Designing an antibody Fv against a pentapeptide repeat protein

The target is a pentapeptide repeat-containing protein from Actinomycetes.

Target sequence: PDRSGADLAGADLRGADLRRADLRGTVLIGADLRRADLRGADLLGADTRGADLGGTDLRDALFLTRTQLDAARGDRVTHLPAWADRPAHWPA

Starting Fv, with each chain numbered sequentially: VH: EVQLQQSGGELAKPGASVKMSCKSSGYTFTRYFMHWAKQAAGAGLEWIGYINSDNGAAAYNAAFKGKATLAADKSSSTAYMAAAALTSEDSAVYYCAREDKGKLAYWGQGTTLTVSS VL: DVLMTQAPLTLPVSLGDQASISCRSSQAVLFSNGINYLEWYLQKPGQSPALLIYKASNRFSGVPDRFSGSGSGTDFTLKISRVEAEDLGVYYCFQDLYEPETFGGGTKLEIK

Backbone model:
Amino acid sequence: PDRSGADLAGADLRGADLRRADLRGTVLIGADLRRADLRGADLLGADTRGADLGGTDLRDALFLTRTQLDAARGDRVTHLPAWADRPAHWPA
Amino acid sequence: EVQLQQSGGELAKPGASVKMSCKSSGYTFTRYFMHWAKQAAGAGLEWIGYINSDNGAAAYNAAFKGKATLAADKSSSTAYMAAAALTSEDSAVYYCAREDKGKLAYWGQGTTLTVSS
Amino acid sequence: DVLMTQAPLTLPVSLGDQASISCRSSQAVLFSNGINYLEWYLQKPGQSPALLIYKASNRFSGVPDRFSGSGSGTDFTLKISRVEAEDLGVYYCFQDLYEPETFGGGTKLEIK
Repeated sequence: PDRSGADLAGADLRGADLRRADLRGTVLIGADLRRADLRGADLLGADTRGADLGGTDLRDALFLTRTQLDAARGDRVTHLPAWADRPAHWPA
Repeated sequence: EVQLQQSGGELAKPGASVKMSCKSSGYTFTRYFMHWAKQAAGAGLEWIGYINSDNGAAAYNAAFKGKATLAADKSSSTAYMAAAALTSEDSAVYYCAREDKGKLAYWGQGTTLTVSS
Repeated sequence: DVLMTQAPLTLPVSLGDQASISCRSSQAVLFSNGINYLEWYLQKPGQSPALLIYKASNRFSGVPDRFSGSGSGTDFTLKISRVEAEDLGVYYCFQDLYEPETFGGGTKLEIK
């Protein structure tokens, strides 16, 4: 789905199917993305400050940055792309 | 229609292990997380944890770490919960419940575990 | 862990009465997005729990409009405007903002 530039601040996206979604420039500040499927989603320029990525699947996410992960919170169930290190502030 | 069919009741001795199942139909198993809950006789519900049915990653209530192990077999669309080192305190009905957008909208019928004292 | 405290533990009613069930959480279950991560479930005798209310006040699909949820933060209420026989059973509140997710202790709605 095309969500580019959308204002999804605070949105409840738990369990959402966002596979291959266009999320470029999307405002995800404080969004609840727990257990959402973001495989292959394009996150270029997306603002993830305060987003909850617990259990979120981010494999093959495009243009995902370390800064976006550091700005969000996740957990040990969050599934990251192979290149990404788990931020230290996320629970073990 | 969404259906969660749980395995039959179990009678176990203290110290034993048990593995119970939750077989899914009517939906794509790997698209939804599965939660598990315990209800001891005459008691309320207690959340055990959840599992990602696609990749097998699980989160646990700390009270059940070391007690419960969650697994998923996507080839048979079946989720499992195993419990080890059983005591009489593990006697309960155990439910699986499929998450739908954060909500526990669909529940199995429950599996009764009785651990002899 | 977030403790969910329900009152009363047992609520005897006559059919047609209004019923009111309280749930209090030890921490606010209101997230910064304005959403209360609070649900209500009914477990009828011999049955599995069934979802009634989510996000404190939204009725789940198929739930009659005689059920209403209200409250915010730490104090929540489920009301049944006119109790029917099919409403009897145990009601549980449930929070899913914090892990572990936690249920209240239950309120048994029964005939006087």

All structures and outcomes here are computed predictions, and no affinity has been measured.

Round 1. Heavy K101F with light L97D is predicted to be neutral. In CDR-H3, Lys101 only grazes target Arg14, whereas Phe101 rests against target Ala16. In CDR-L3, Asp97 loses the backbone hydrogen bond that Leu97 makes to target Arg34, while light Phe31 gains packing against target Asp32, Arg34 and Asp52. The gains and losses may offset each other, and neither change is kept.

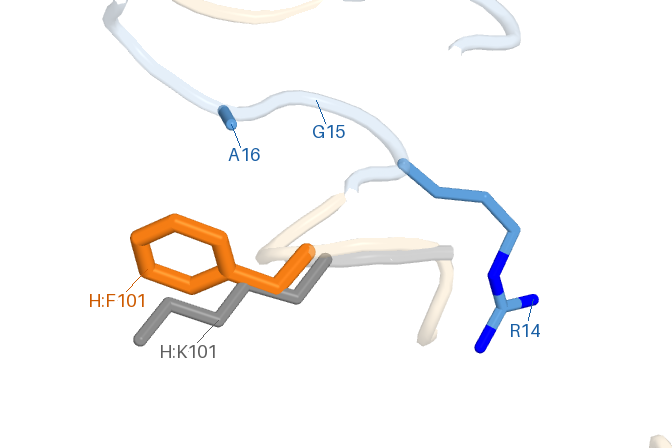
Heavy K101F, with the old side chain in gray, the new one in orange, and target Arg14, Gly15 and Ala16 in blue. These views use one predicted model apiece and draw its polar contacts as dashes; the description keeps to bonds found in a majority of the models.

Round 2. Heavy F33Y with light E101I ranks far worse than the running best. Beforehand, Phe33 in CDR-H1 lies against target Arg35, which Glu101 in CDR-L3 just reaches. The variant cannot be placed reliably on the target. Both changes alter the surroundings of the same arginine, so either could be responsible.

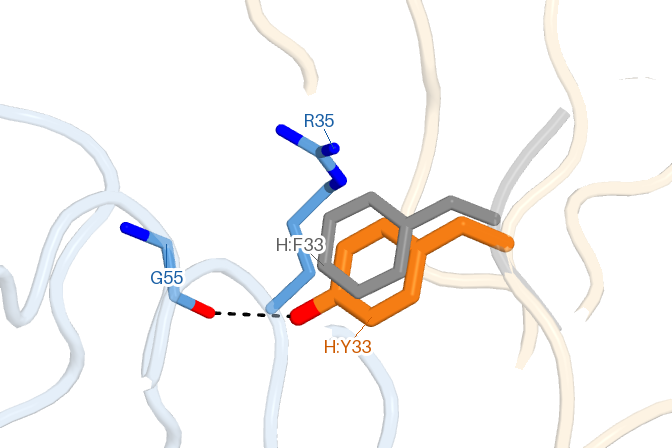
Heavy F33Y beside target Arg35 and Gly55.

Round 3. With heavy F33V alone, predicted affinity falls sharply. Valine still touches target Arg35 and heavy Ala59 gains contact with target Val77, but heavy Arg31 no longer packs against target Asp37. A short, branched side chain is probably a poor substitute for the broad face that a phenyl ring offers an arginine.

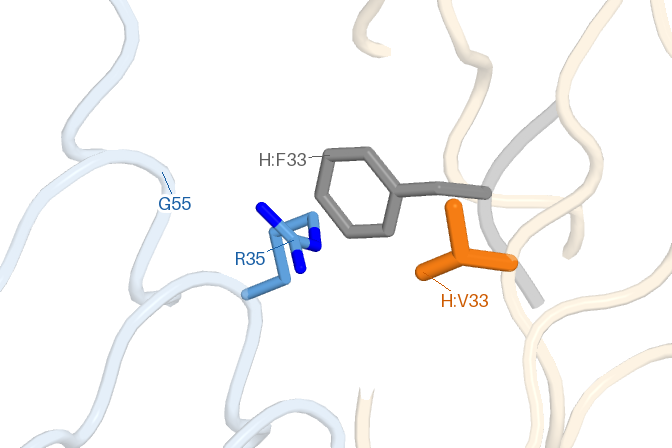
Heavy F33V with target Arg35 and Gly55.

Round 4. Light I35Y ranks about level with the running best. Ile35 in CDR-L1 skims target Gly10 and Asp12, and tyrosine makes fuller contact with that aspartate. The extra packing brings no evident advantage, so isoleucine stays.

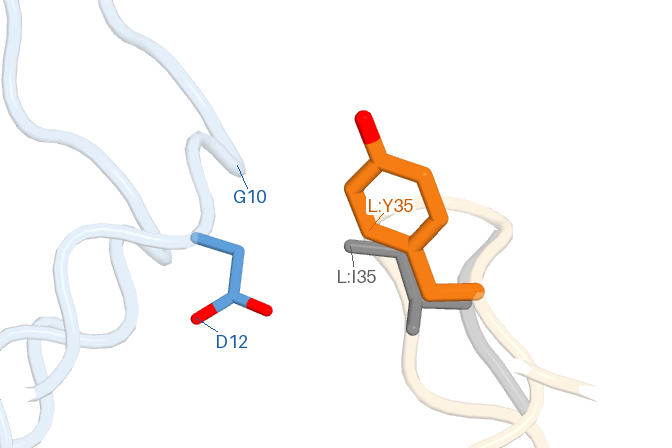
Light I35Y near target Gly10 and Asp12.

Round 5. The light K55R variant is predicted to bind much more weakly. Lys55 in CDR-L2 sits against target Asp12 and forms a salt bridge with it, but the arginine variant has no dependable modelled pose. Positive charge alone is therefore not enough. The larger guanidinium group may fit badly so close to target Arg14.

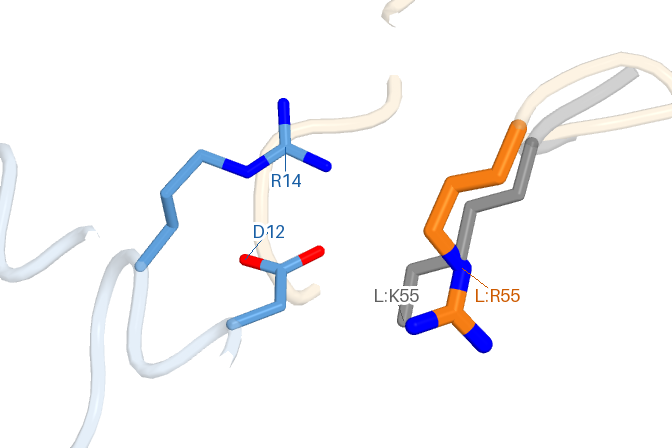
Light K55R with target Asp12 and Arg14.

Round 6. Heavy G102W is predicted to be strongly deleterious. Gly102 in CDR-H3 lies just within reach of target Arg14 and Arg35, and with tryptophan there the arrangement of the complex becomes uncertain. Glycine's faint contact need not mean there is space to fill, since its lack of a side chain may be what lets the loop fit.

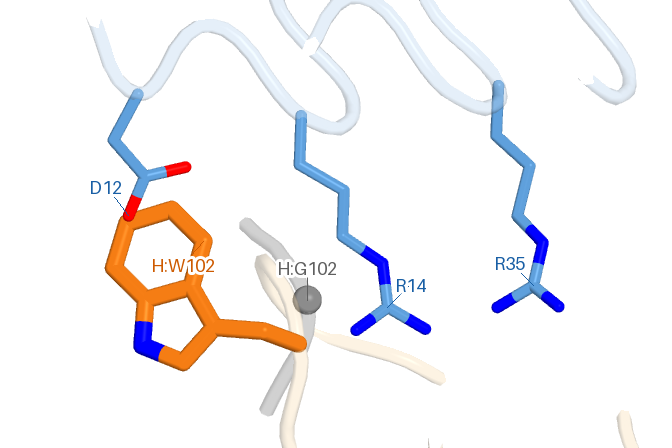
Heavy G102W with target Asp12, Arg14 and Arg35.

Round 7. Heavy F33Y with heavy A58K is far inferior by the score. In the running best, heavy Phe33 meets target Arg35, and Ala58 in CDR-H2 brushes target Val77. The variant gives no trustworthy pose. F33Y has now fared badly with two different partners, which casts suspicion on the added hydroxyl, although neither round isolates it.

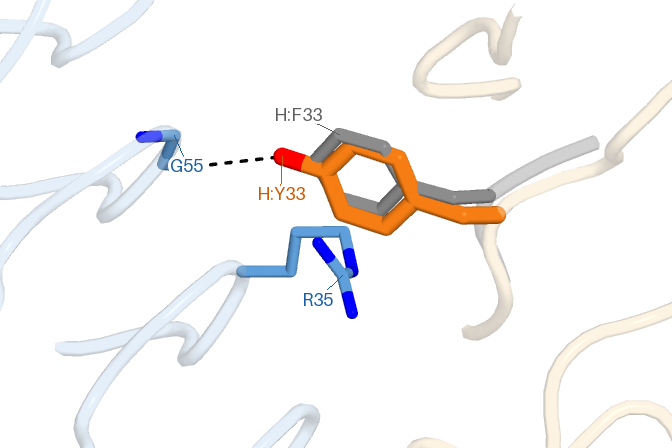
Heavy F33Y, shown with target Arg35 and Gly55.

Round 8. With heavy A57L, predicted affinity rises. Ala57 in CDR-H2 hardly reaches target Val77, whereas leucine packs against both Val77 and His79 of the target. The longer aliphatic side chain plausibly covers a less polar patch on an otherwise highly charged surface. This variant becomes the running best.

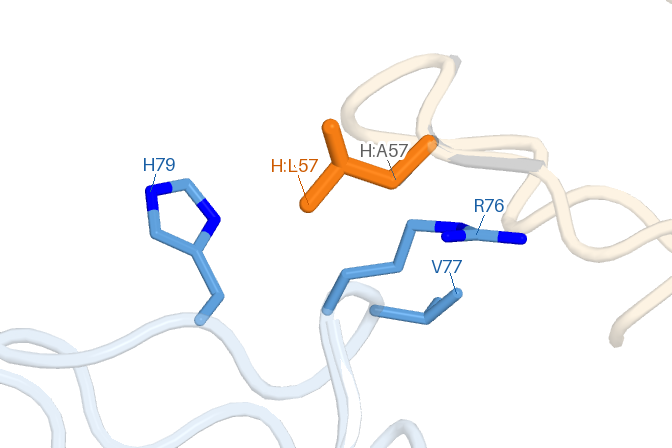
Heavy A57L beside target Arg76, Val77 and His79.

Round 9. Heavy D54E with heavy E99D ranks worse. In CDR-H2, Glu54 keeps the salt bridges of Asp54 to target Arg39 and Arg59, adds packing against the former, and is no longer close to the like charge of target Asp57. In CDR-H3, Asp99 retains the packing and salt bridge of Glu99 with target Arg35. These contacts do not explain the decline, though side-chain length may matter at either site. Both changes are dropped.

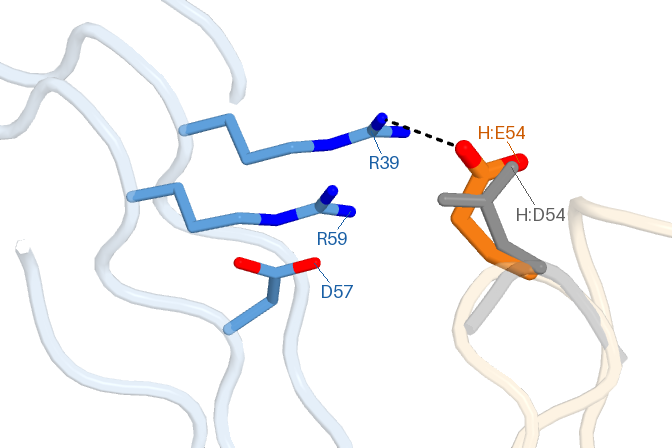
Heavy D54E with target Arg39, Asp57 and Arg59.

Round 10. Predicted affinity falls steeply with heavy G102S. Unlike glycine, serine hydrogen-bonds to target Asp12 and presses against target Arg14. That arginine also gains a backbone hydrogen bond with light Asp96, while light Tyr37 loses its packing against target Asp32. Since both serine and tryptophan do badly, even a small side chain here probably disturbs the loop or its neighbours.

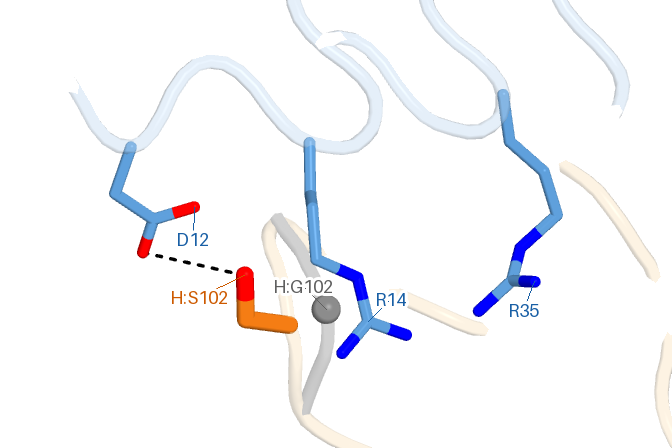
Heavy G102S among target Asp12, Arg14 and Arg35.

Round 11. Light D96Y ranks far worse. Asp96 in CDR-L3 forms a salt bridge with target Arg14 and a backbone hydrogen bond to target Arg34. No reliable complex emerges with tyrosine, and this round alone cannot separate the loss of charge from the gain in bulk.

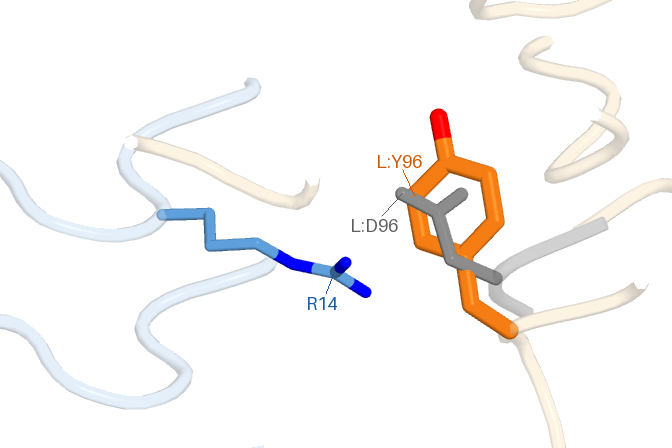
Light D96Y next to target Arg14.

Round 12. The design with light S32K and light D96S is predicted to bind more tightly. Ser32 in CDR-L1 has no persistent target contact, while Lys32 lightly touches target Gly10, Gly30 and Gly50. Light Ser96 trades the salt bridge with target Arg14 for a hydrogen bond and keeps the backbone bond to target Arg34. Nearby, light Phe31 settles against target Gly10 and Asp32, and light Asn33 bonds to the backbone of target Ala9. Neither change can be credited alone, but the charge at light position 96 is dispensable here, suggesting that bulk is tyrosine's problem. Both changes carry forward.

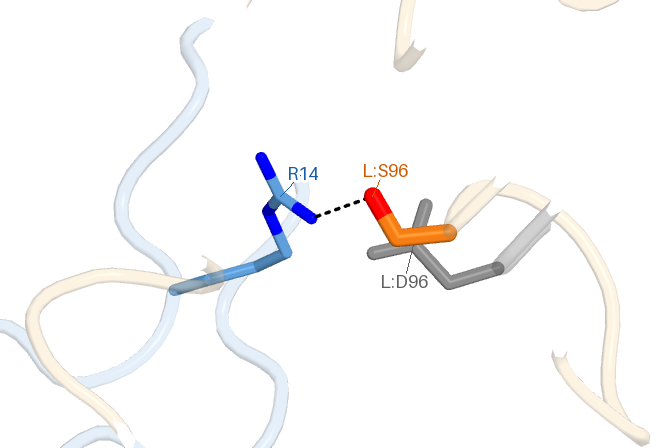
Light D96S next to target Arg14.

Round 13. Heavy A58I with light L97F is predicted to be highly deleterious. Heavy Ala58 makes only marginal contact with target Val77, and light Leu97 bonds through its backbone to target Arg34. The variant's placement is too uncertain to read new contacts from. Both replacements are bulkier, so crowding at either site is a possible cause.

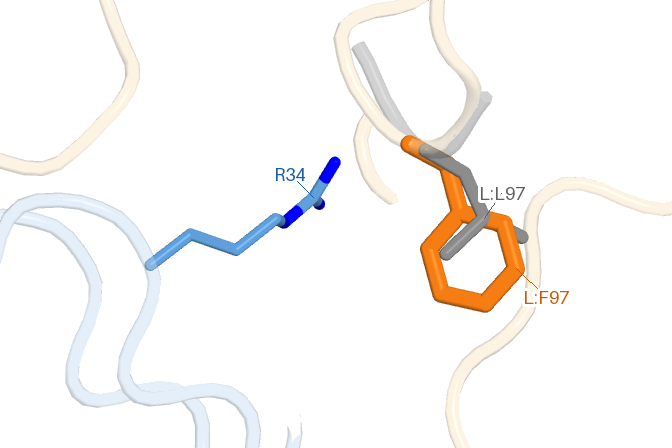
Light L97F with target Arg34, the variant superimposed on the earlier design's pose.

Round 14. Heavy S53P with light E99L is superior by the score. Neither serine nor proline at position 53 of CDR-H2 makes lasting target contact. Light Glu99 in CDR-L3 has a salt bridge to target Arg35 but sits near the like charge of target Asp75, whereas leucine merely grazes that aspartate. Heavy Phe33 extends its packing to target Gly55 and Val77, and light Lys32 bonds to the backbone of target Gly50, though CDR-L1 gives up some contacts with target Ala9, Gly10 and Asp12. Relief of repulsion, a loop stiffened by proline, or both could account for the gain. The pair joins the running best.

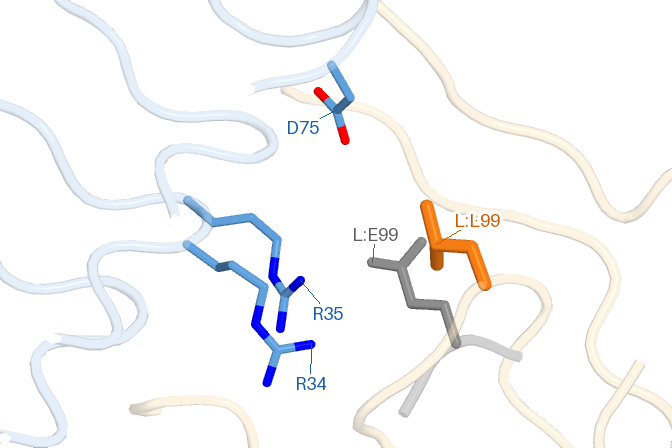
Light E99L with target Arg34, Arg35 and Asp75.

Round 15. The light Y37H variant is predicted to bind more weakly. Tyr37 in CDR-L1 lies against target Arg14 and Asp32 and hydrogen-bonds to the aspartate. Histidine touches and bonds to the arginine but loses the aspartate, and light Lys55 stops packing against target Asp12. The smaller ring seems too short to span the same residues, so tyrosine stays.

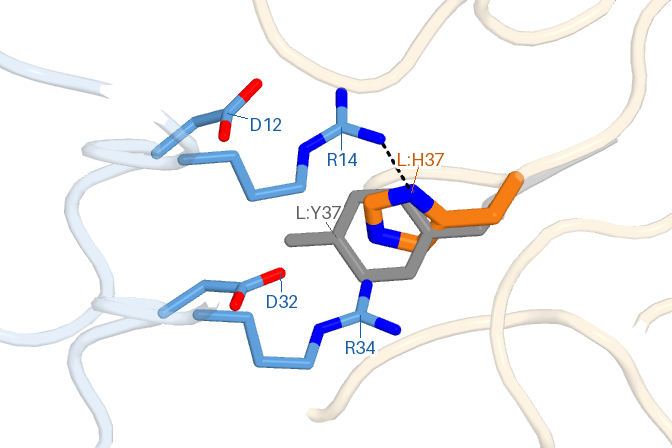
Light Y37H with target Asp12, Arg14, Asp32 and Arg34.

Round 16. Heavy E99Y ranks far worse. Tyrosine packs against target Arg14 as well as Arg35, but gives up the salt bridge that glutamate makes to the latter. Light Glu101 pairs with target Arg35 instead. Apparently neither that substitute nor the added packing makes up for an acid in CDR-H3.

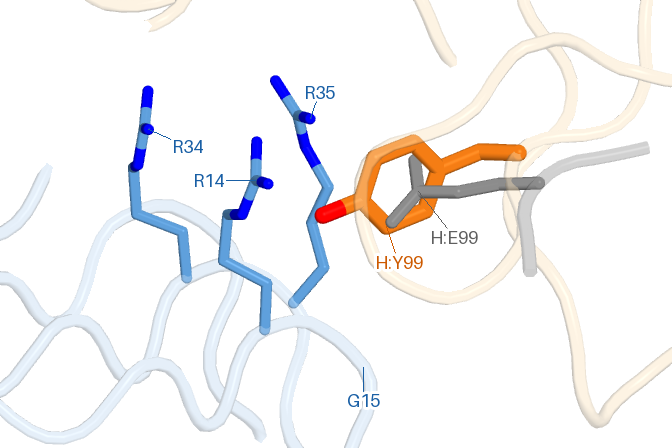
Heavy E99Y with target Arg14, Gly15, Arg34 and Arg35.

Round 17. With heavy D54Y and heavy E99D, predicted affinity falls a long way. Heavy Tyr54 lies against target Arg39 and Arg59 and hydrogen-bonds to the former, but the aspartate's salt bridges are gone. Heavy Asp99 still pairs with target Arg35, now joined by light Glu101. The drop is larger than in round 9, which also includes E99D but keeps an acid at heavy position 54. This points to the lost charge, although the two rounds start from different designs.

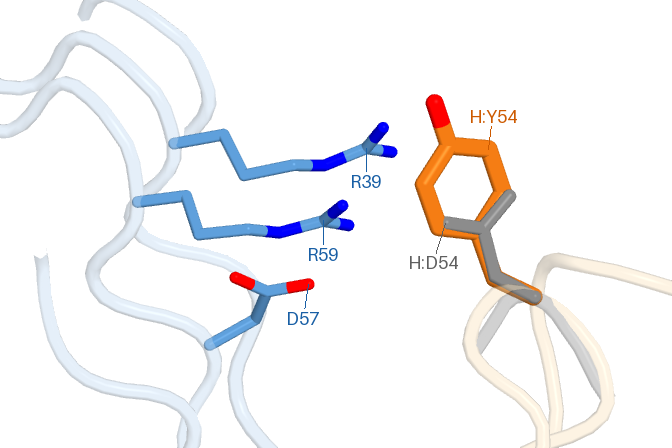
Heavy D54Y with target Arg39, Asp57 and Arg59.

Round 18. Heavy F33I with light F31Y is greatly inferior by the score. Heavy Ile33 keeps contact with target Arg35 but loses phenylalanine's reach to target Gly55 and Val77. Light Tyr31 exchanges packing against target Asp32 for a hydrogen bond to the backbone of target Gly50. Heavy Arg31 also loses its salt bridge to target Asp37, and light Lys32 its packing against target Gly30. The resemblance to round 3 suggests that losing the heavy-chain ring is costly, though F31Y may contribute. Neither change is kept.

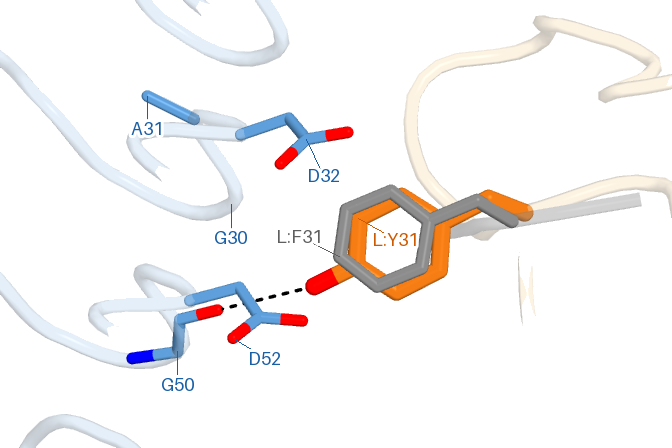
Light F31Y with target Gly30, Ala31, Asp32, Gly50 and Asp52.

The best design overall comes from round 14 and carries heavy S53P and A57L together with light S32K, D96S and E99L. It ranks far better than the starting Fv, and its interface is predicted with confidence.

Final sequence: VH: EVQLQQSGGELAKPGASVKMSCKSSGYTFTRYFMHWAKQAAGAGLEWIGYINPDNGLAAYNAAFKGKATLAADKSSSTAYMAAAALTSEDSAVYYCAREDKGKLAYWGQGTTLTVSS VL: DVLMTQAPLTLPVSLGDQASISCRSSQAVLFKNGINYLEWYLQKPGQSPALLIYKASNRFSGVPDRFSGSGSGTDFTLKISRVEAEDLGVYYCFQSLYLPETFGGGTKLEIK

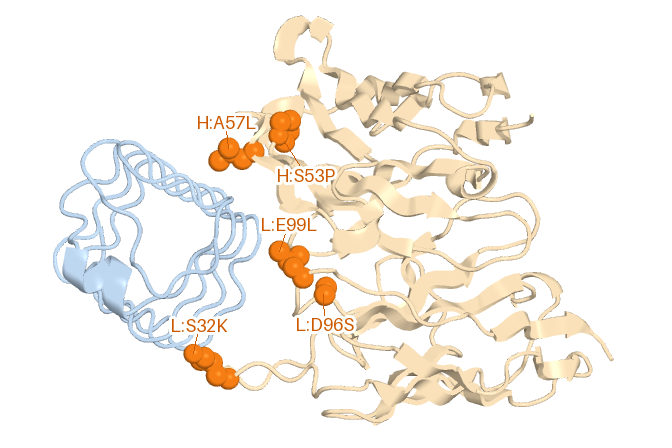
The whole final complex, with the target in pale blue, the Fv in pale orange, and side chains that differ from the start as orange spheres.

Against this surface, rich in arginine and aspartate, the predictions favor opposite charges in specific places. Heavy Glu99 pairs with target Arg35, heavy Asp54 with target Arg39 and Arg59, and light Lys55 with target Asp12. Heavy Arg31, which is never varied, pairs with target Asp17 and Asp37. Not every salt bridge is needed: as parts of paired changes, a small polar serine at light position 96 and an uncharged leucine at light position 99, near target Asp75, both replace acids in better-ranked designs.

Between the charges, the predictions favor phenylalanine at heavy position 33 against target Arg35, and tyrosine at light position 37 spanning target Arg14 and Asp32. Leucine at heavy position 57, covering target Val77 and His79, is the only gain traced to a single change. Hydrogen bonds complete the modelled interface, running from heavy Asn55 to target His79, from light Lys32 and Asn33 to the backbone of target Gly50 and Gly10, and from the CDR-L3 backbone to target Arg34.

The predictions disfavor replacing heavy Gly102, putting a branched aliphatic residue or probably tyrosine at heavy position 33, and using arginine at light position 55 or histidine at light position 37. They also argue against tyrosine at heavy position 99, light position 96 and probably heavy position 54. Added contacts alone are a poor guide, since several variants gain them and rank no better, or far worse.